# Walking an antibody across the edge strand of a RelE toxin

D12 is the residue to find first. It is an acid on a helix of the target, at the rim of a patch that is otherwise mostly greasy: L3, F5 and I7 on a neighboring strand, and F11, M15, I30 and L38 on helices. K27 and N31 add polar spots, and E4 lies on the strand between L3 and F5. A binder here has to cover oily surface while satisfying a few charged and polar groups.

The target is the addiction module toxin RelE from Sphingobacteriales; toxins of this family typically stop protein synthesis by cutting messenger RNA at the ribosome. The binder is an antibody Fv, a heavy and a light variable domain that meet the target through their CDR loops. Residues are counted sequentially along each chain.

Target sequence: MHLEFLITEPFDNDMKSLLPVLQKRIKKTINSISGSLLNGKDKFTGRASMPHSFNLKDGLTSSLYLVEVGEGKKMIVAVDDDPIFDKLSLTLFRLVDNEKGDSVYKEIGQRLYKNQGLLK

Starting binder, heavy then light: VH: QVQLVQSGSELKKPGASVRISCKASGYNAMNNALNWVRQAPGQGLEWMGWIYFYIEQITYAQAFTGRFVFSLDTSVNTAYLQINSLEAGDTAVYYCARSIKEERGALDYWGQGTLVTVSS VL: QSALTQPPSASGSPGQSVTISCTGTSSDSGRLRTISWYQQHPGSAPKLIIYEVSKKPSGVPDRFSGSKSGNTASLTVSGLQAEDEADYYCSSPGGINTMVFGGGTKLTVL

A model of the two together, with the target as the first chain:
Amino acid sequence: MHLEFLITEPFDNDMKSLLPVLQKRIKKTINSISGSLLNGKDKFTGRASMPHSFNLKDGLTSSLYLVEVGEGKKMIVAVDDDPIFDKLSLTLFRLVDNEKGDSVYKEIGQRLYKNQGLLK
Amino acid sequence: QVQLVQSGSELKKPGASVRISCKASGYNAMNNALNWVRQAPGQGLEWMGWIYFYIEQITYAQAFTGRFVFSLDTSVNTAYLQINSLEAGDTAVYYCARSIKEERGALDYWGQGTLVTVSS
Amino acid sequence: QSALTQPPSASGSPGQSVTISCTGTSSDSGRLRTISWYQQHPGSAPKLIIYEVSKKPSGVPDRFSGSKSGNTASLTVSGLQAEDEADYYCSSPGGINTMVFGGGTKLTVL
């Protein structure tokens, strides 16, 4: 089992808006807390939440998390299990201020699942 | 054109250190990992570990968790392998190699290799 | 930790077919979900010839093919040519966040 990071252009743009020292601290935190997914510990060392439910077809559940990453920031990330390659894929969608986390999480989830045809 | 260009061969004495460089060009490294692979004379390939450029995630194979140090300079798209306290058994060709985006374990572009010779 | 076993050598005559096996341990059968193969000529870096069990990068001849059954992957080289004489390595994901190479197979074209 290995961990894969898929960085989106919006996430990279969010990161690039920060001072370099903050970028380095946040990247270190993301590496540290993501390792817990491989060790069977609490998801993202207890920093993850799902502040909104999505009404998905066929009994599917969301894989989208809102994760505290320090420096007053949260990330929106999808965690997808890929049993063919024995990996977990983390798609990093946005890096936002703490107070925007819930609203951006909802926006990203609705757009993601609408585009996939998964909303009821 | 994807290229991985490594620094030249090194002749060292036991107890010294060496730093091998691998300059990546011709692609956006944001979602790619770079691997280090060792091949001792007449022997097979040994995976030493990898580094993800963007998130700066480093993983070492168990046998290489001590004297071997991966680092990178993202400003010049260059990865480094430092080997400390060199031993005669470190004599080998050291390759850097890029993982494909879809599968970290598939290495589609290789550097030319750097021969490190350790002799008294 | 997972290991990949290859025969140390294989041989065939020009125009013949040869198959090189790559077997994981039975306790690690899930780690053979995907396999890559590399060709290495003396003095050169390895070259990726198969990934995702059976897919070929651009420029790899059609005579190279890959397959998997259970815990064993196979590289088949048909229509053997002198230039196919090389060392061949398989690779797959290892333990947590790692990968592993097989021990290698020296292919001789007789």

At the start, heavy Y54 in CDR-H2 lay against I7, F11, D12 and K27 and hydrogen-bonded to D12. Heavy I55 and Q57, in the same loop, covered F5 and N31. Light N97 in CDR-L3 held the M1–L3 end of the strand.

Every structure and every binding effect described here was computed; none was measured. Each mutant was compared with the reference, meaning the best design up to that point, and replaced it only if predicted to be better.

## Heavy K101Q

Checked in silico, the heavy K101Q swap looked like a wash, so the reference stayed as it was. K101 sits in CDR-H3, where its side chain only grazed target E4. Q101 leaned on L6 instead. Trading a charged side chain for a neutral polar one probably mattered little because neither was deeply engaged.

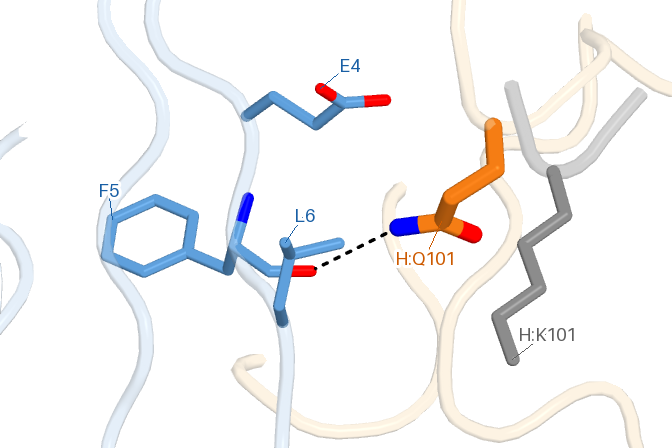
Close-up of heavy K101Q, with the old side chain in gray, the new one in orange and target residues E4, F5 and L6 in blue. The close-ups each come from a single predicted structure, whose polar contacts are dashed; the text counts only contacts that most of the models share.

## Heavy Q57M

Within the binder, the heavy Q57M swap was predicted to leave affinity for the target unaltered, and the reference was kept. Q57, in CDR-H2, rested on F5 and N31. M57 kept both and added L3, but elsewhere Y54 lost a backbone hydrogen bond to K27, and I55 no longer touched K27. The greasier side chain suited L3 and F5; the losses nearby may have offset that gain.

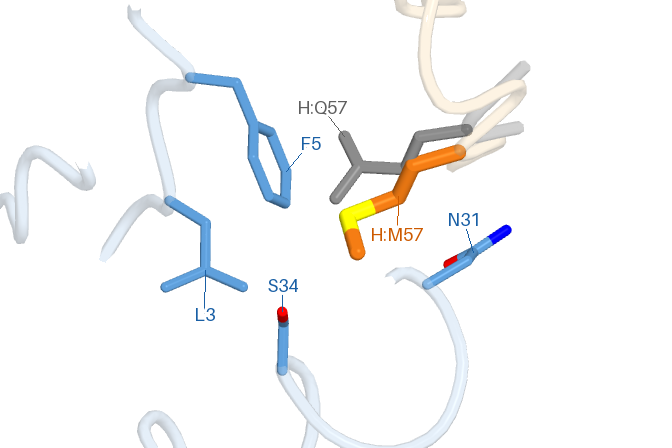
Close-up of heavy Q57M with target residues L3, F5, N31 and S34.

## Heavy Q57F

The heavy Q57F mutant bound the target better, probably, and became the new reference. Where Q57 had touched only F5 and N31, F57 spread over L3, F5, N31, S34, G35 and L38. That came at a cost: W50 let go of H2, and I55 lost its packing on K27 and N31. The likely reason for the net gain is that a large aromatic ring covered more of this oily surface than glutamine could.

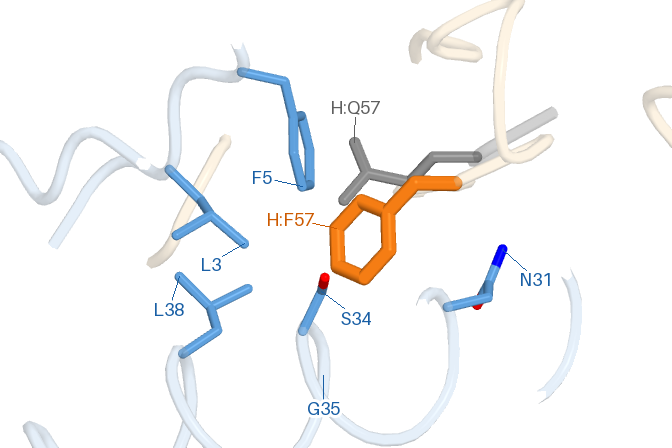
Close-up of heavy Q57F with target residues L3, F5, N31, S34, G35 and L38.

## Heavy N31F + light I96F

In the event of heavy N31F with light I96F, affinity for the target would probably increase, and the pair was carried forward. N31, in CDR-H1, had packed on L6 and I7, its side chain hydrogen-bonding to the backbone of I7. F31 gave up that bond and packed on I7 and D12. In CDR-L3, I96 had rested on L38, while F96 made only slight contact with M1.

Around them, Y52 gained I7, I55 regained K27, and the backbone of light G94 hydrogen-bonded to H2; heavy M30 lost I7 and D12. Added aromatic surface against I7 may have helped, but the two swaps were never separated, so neither can claim the gain.

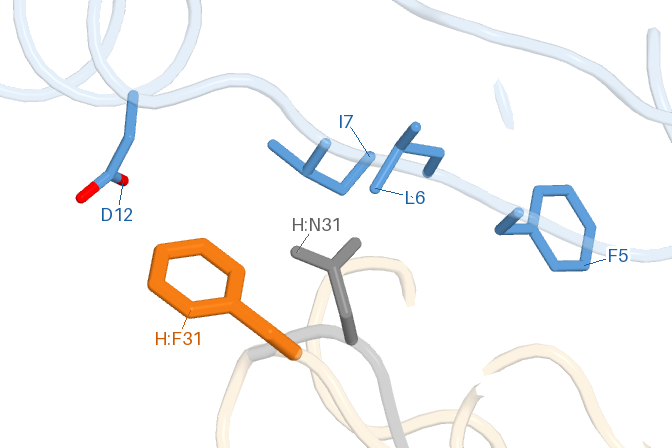
Close-up of heavy N31F with target residues F5, L6, I7 and D12.

## Heavy I55L

With heavy I55L, predicted binding deteriorated versus the reference, which was retained. I55 sits mid-loop in CDR-H2, packed on F5, K27, I30 and N31, with its backbone hydrogen-bonded to N31. L55 kept that bond and most of the packing but lost its contact with N31. Leucine is as greasy and as large as isoleucine, so the difference presumably lay in shape: the branch sits at a different point along the side chain.

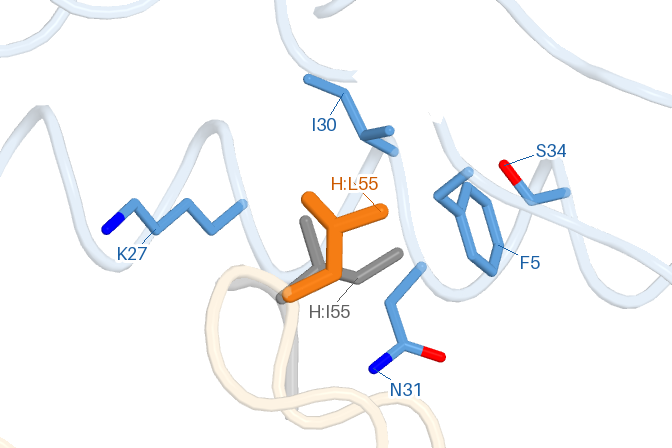
Close-up of heavy I55L with target residues F5, K27, I30, N31 and S34.

## Heavy Y54I

Checked in silico, the heavy Y54I swap looked like a severe downgrade for the binder, and the reference stood. By now Y54 covered I7, F11, D12, M15 and K27 and hydrogen-bonded to D12. I54 could not be placed reliably in the model. Isoleucine is greasy but smaller, and it has no polar group to offer D12, which probably explains much of the loss.

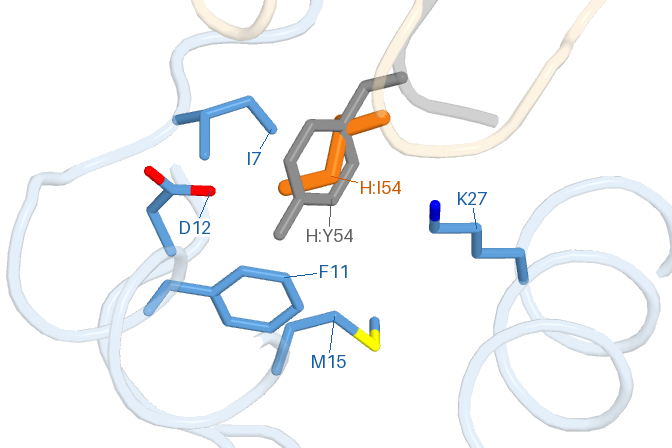
Close-up of heavy Y54I with target residues I7, F11, D12, M15 and K27.

## Heavy M30I + light T34Y

Within the binder, heavy M30I together with light T34Y was predicted to decrease affinity for the target sharply, so neither was kept. M30, in CDR-H1, had brushed K27, and I30 brushed D12 instead. T34, in CDR-L1, had no lasting contact, whereas Y34 packed on F85. On paper that is a gained contact, so the contacts do not explain the drop, nor do they show which swap caused it.

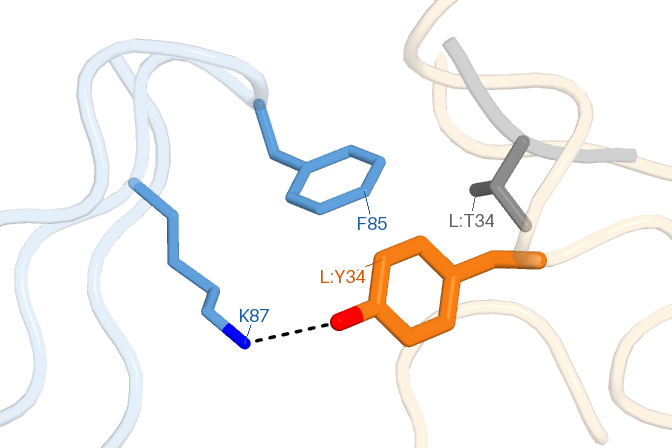
Close-up of light T34Y with target residues F85 and K87.

## Heavy Y52L + heavy Y54N

The mutant with heavy Y52L and heavy Y54N bound the target much worse, probably, and was set aside. Y52, also in CDR-H2, had packed on F5 and I7 beside Y54 and its D12 site. Neither L52 nor N54 settled into a dependable position. Both swaps removed an aromatic ring from a greasy stretch, a plausible reason for the fall, though the pair cannot say how the damage was divided.

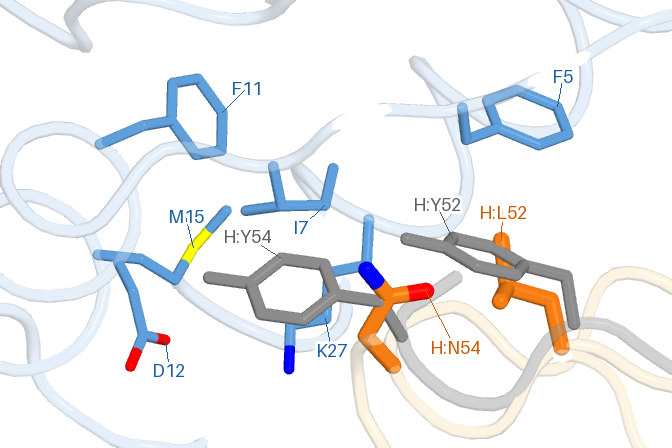
Close-up of heavy Y54N and heavy Y52L, the variant laid onto the earlier design's pose, with target residues F5, I7, F11, D12, M15 and K27.

## Light N97S

In the event of light N97S, affinity for the target would probably decrease, and the reference remained. N97, in CDR-L3, made a backbone-to-backbone hydrogen bond with M1, used its side chain to hydrogen-bond to the backbone of L3, and packed on L38. S97 was modelled with all the same contacts, so the list does not account for the loss. Serine is smaller, and a less snug fit is one possibility.

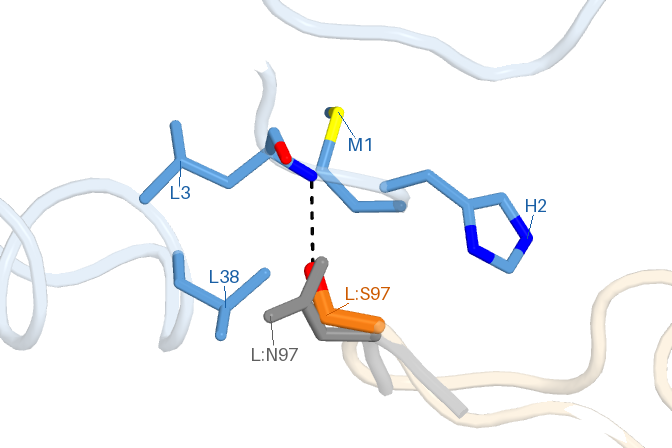
Close-up of light N97S with target residues M1, H2, L3 and L38.

## Heavy Y52F + light G94F

With heavy Y52F and light G94F, predicted binding improved over the reference, and both swaps were carried forward. F52 kept the packing of Y52 on F5 and I7, without the hydroxyl. In CDR-L3, G94 had hydrogen-bonded to H2 through its backbone; F94 merely grazed that residue.

Elsewhere, heavy R104 in CDR-H3 gained a salt bridge with E4 and a backbone hydrogen bond to it. That pairing of opposite charges may have contributed, but the credit belongs to the pair of swaps, not to either one.

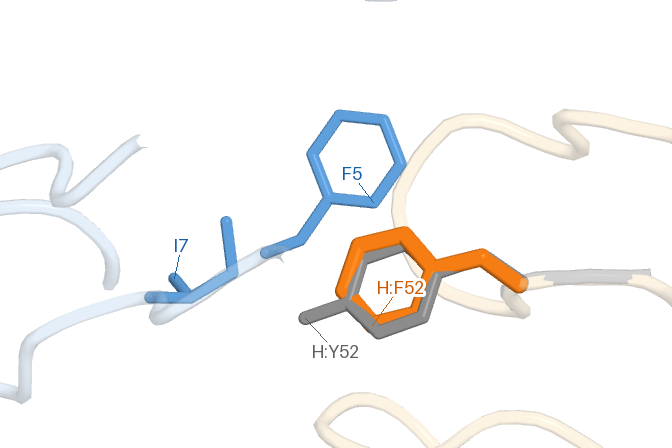
Close-up of heavy Y52F with target residues F5 and I7.

## Heavy Y54P + light R33S

Checked in silico, heavy Y54P with light R33S looked like a drastic downgrade for the binder, and the reference was unchanged. Y54 still held its greasy pocket and its bond to D12; R33, in CDR-L1, packed on F85 and D86. Neither P54 nor S33 was placed with any certainty. Both replacements were smaller and gave up useful chemistry, an aromatic ring in one case and a positive charge near D86 in the other, but their effects were not separated.

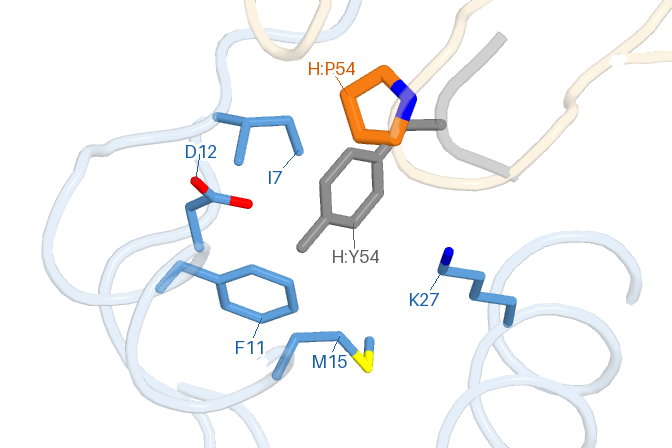
Close-up of heavy Y54P with target residues I7, F11, D12, M15 and K27.

## Heavy K101Q + heavy R104I

Within the binder, heavy K101Q plus heavy R104I was predicted to decrease affinity for the target, so the reference held. K101 had no settled contact, and Q101 only skimmed E4 and L6. R104 had far more to lose: a salt bridge and backbone hydrogen bond with E4, and a side-chain hydrogen bond to the backbone of L3. I104 packed on H2 and K87 instead, while light G95 gained a backbone bond with M1.

K101Q alone had been neutral in an earlier reference, which points toward R104I. An uncharged side chain cannot pair with E4.

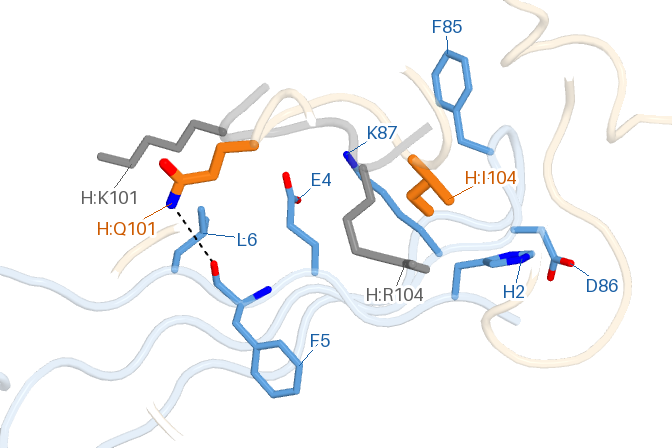
Close-up of heavy R104I and heavy K101Q with target residues H2, E4, F5, L6, F85, D86 and K87.

## Heavy Y54D

The heavy Y54D mutant bound the target far worse, probably, and was not kept. The tyrosine's packing on I7, F11, M15 and K27 and its hydrogen bond to D12 gave way to a side chain the model could not position securely. Aspartate is small and negatively charged, so repulsion from D12 is a likely part of the problem.

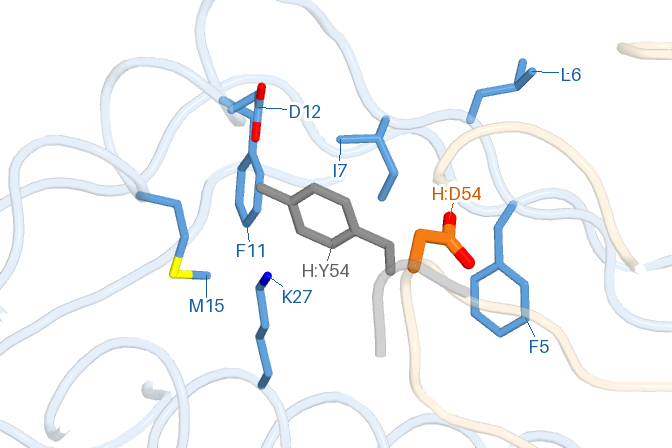
Close-up of heavy Y54D, the variant laid onto the earlier design's pose, with target residues F5, L6, I7, F11, D12, M15 and K27.

## Heavy E102L + light P93A

In the event of heavy E102L with light P93A, affinity for the target would probably decrease by a large margin, and the reference stayed. E102, in CDR-H3, had only skirted K87, and L102 found no lasting contact. P93, in CDR-L3, had packed on H2; A93 just met F85, while light T98 moved onto H2.

Farther off, F57 lost L38 and R104 lost its hydrogen bonds to L3 and E4. Losing a negative charge near K87 may have hurt, but the pair leaves the cause open.

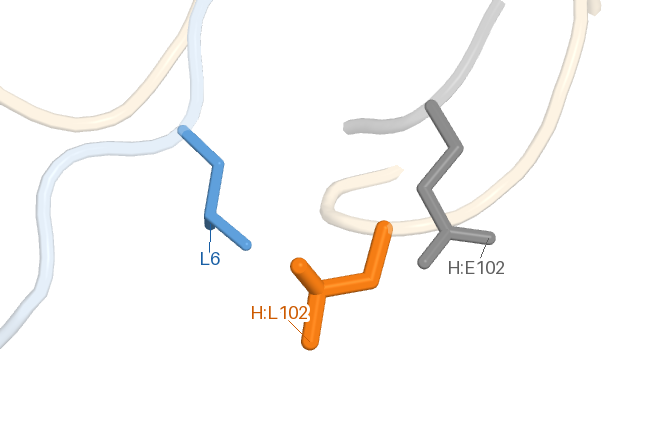
Close-up of heavy E102L with target residue L6.

## Heavy E102R + light P93S

With heavy E102R and light P93S, predicted binding deteriorated badly versus the reference, which was kept. R102 came only marginally near E4, and S93 had no steady partner where P93 had packed on H2. F57 again lost L38, and R104 again lost its hydrogen bonds to L3 and E4. Arginine reverses the charge facing K87, a plausible handicap, yet position 93 changed here too.

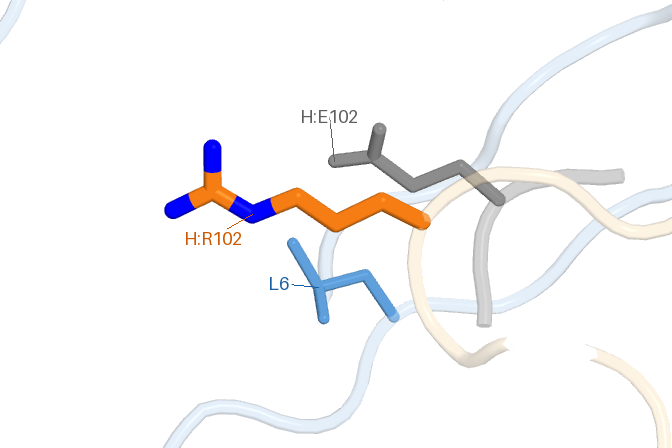
Close-up of heavy E102R with target residue L6.

## Heavy F31L + heavy F57I

Checked in silico, heavy F31L with heavy F57I looked like a steep downgrade for the binder, and the reference survived. L31 kept I7 but lost D12. I57 kept only F5 of the six residues F57 had covered. Light N97 also lost its hydrogen bonds to M1 and L3, even as E102 gained a backbone bond to K87 and light R33 a salt bridge with D86. The smaller, non-aromatic side chains probably covered too little surface, though their shares are unknown.

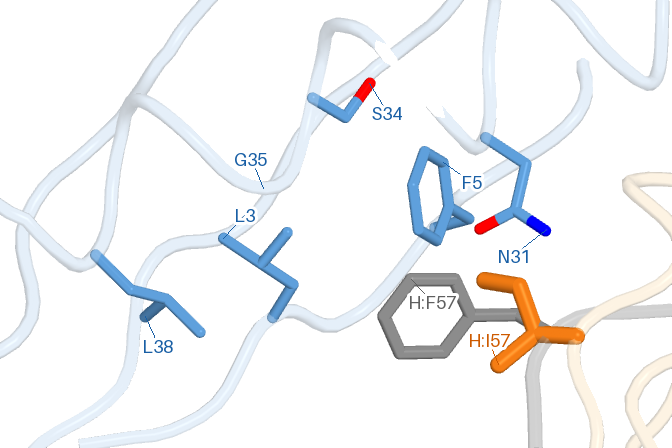
Close-up of heavy F57I with target residues L3, F5, N31, S34, G35 and L38.

## Heavy F57S

Within the binder, the heavy F57S swap was predicted to decrease affinity for the target greatly, leaving the reference in place. S57 replaced all of F57's packing with one hydrogen bond to N31. The backbones of I55 and E56 lost their own bonds to N31, while those of Y54 and E102 gained bonds to K87's neighborhood and K27: E102 to K87, Y54 to K27. A small polar side chain probably could not make up for the lost greasy cover.

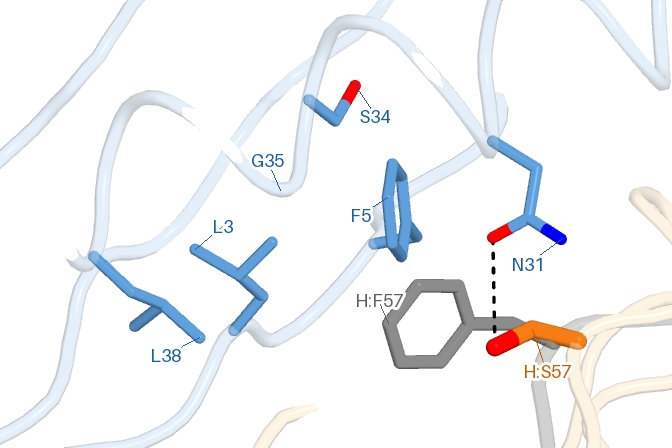
Close-up of heavy F57S with target residues L3, F5, N31, S34, G35 and L38.

## The final design

The best design overall was the reference left by heavy Y52F + light G94F. It carried heavy N31F, Y52F and Q57F and light G94F and I96F, and was predicted to bind far better than the start.

Final binder, heavy then light: VH: QVQLVQSGSELKKPGASVRISCKASGYNAMFNALNWVRQAPGQGLEWMGWIFFYIEFITYAQAFTGRFVFSLDTSVNTAYLQINSLEAGDTAVYYCARSIKEERGALDYWGQGTLVTVSS VL: QSALTQPPSASGSPGQSVTISCTGTSSDSGRLRTISWYQQHPGSAPKLIIYEVSKKPSGVPDRFSGSKSGNTASLTVSGLQAEDEADYYCSSPFGFNTMVFGGGTKLTVL

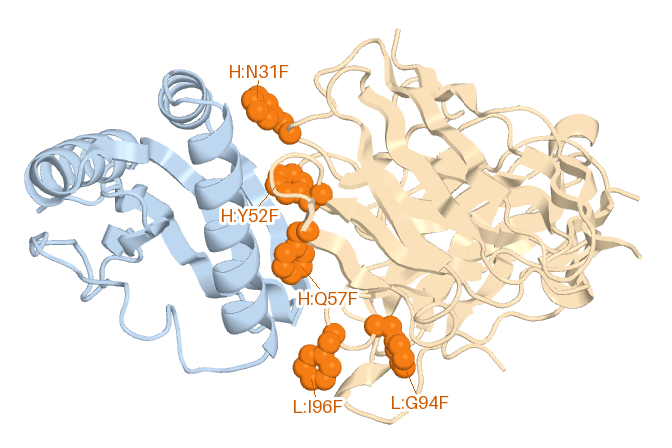
The whole final complex, with the target in pale blue, the binder in pale orange and the side chains that differ from the start as orange spheres.

## What this target wants from a binder

The predictions favor a heavy chain that lays aromatic side chains over the strand and helices. Position 57 is the clearest case: phenylalanine beat glutamine, methionine only matched glutamine, and serine was far worse than phenylalanine. Position 54 favors tyrosine, which joins broad packing to a hydrogen bond with D12. Isoleucine and aspartate failed there alone, and asparagine and proline failed in pairs. No mutant kept the ring without the hydroxyl, so their separate worth is open.

Position 55 favors isoleucine over leucine. Phenylalanine at heavy 31 and 52 is supported, but only through paired swaps, as are the light-chain phenylalanines at 94 and 96.

Around the rim, the predictions favor arginine at heavy 104, facing E4, and asparagine at light 97, near M1 and L3. Keeping heavy E102, light P93 and light R33 is the cautious choice, since changes there came only in losing pairs. Heavy 101 appears tolerant of glutamine. What to avoid is small or polar side chains over the greasy patch, and negative charge beside D12.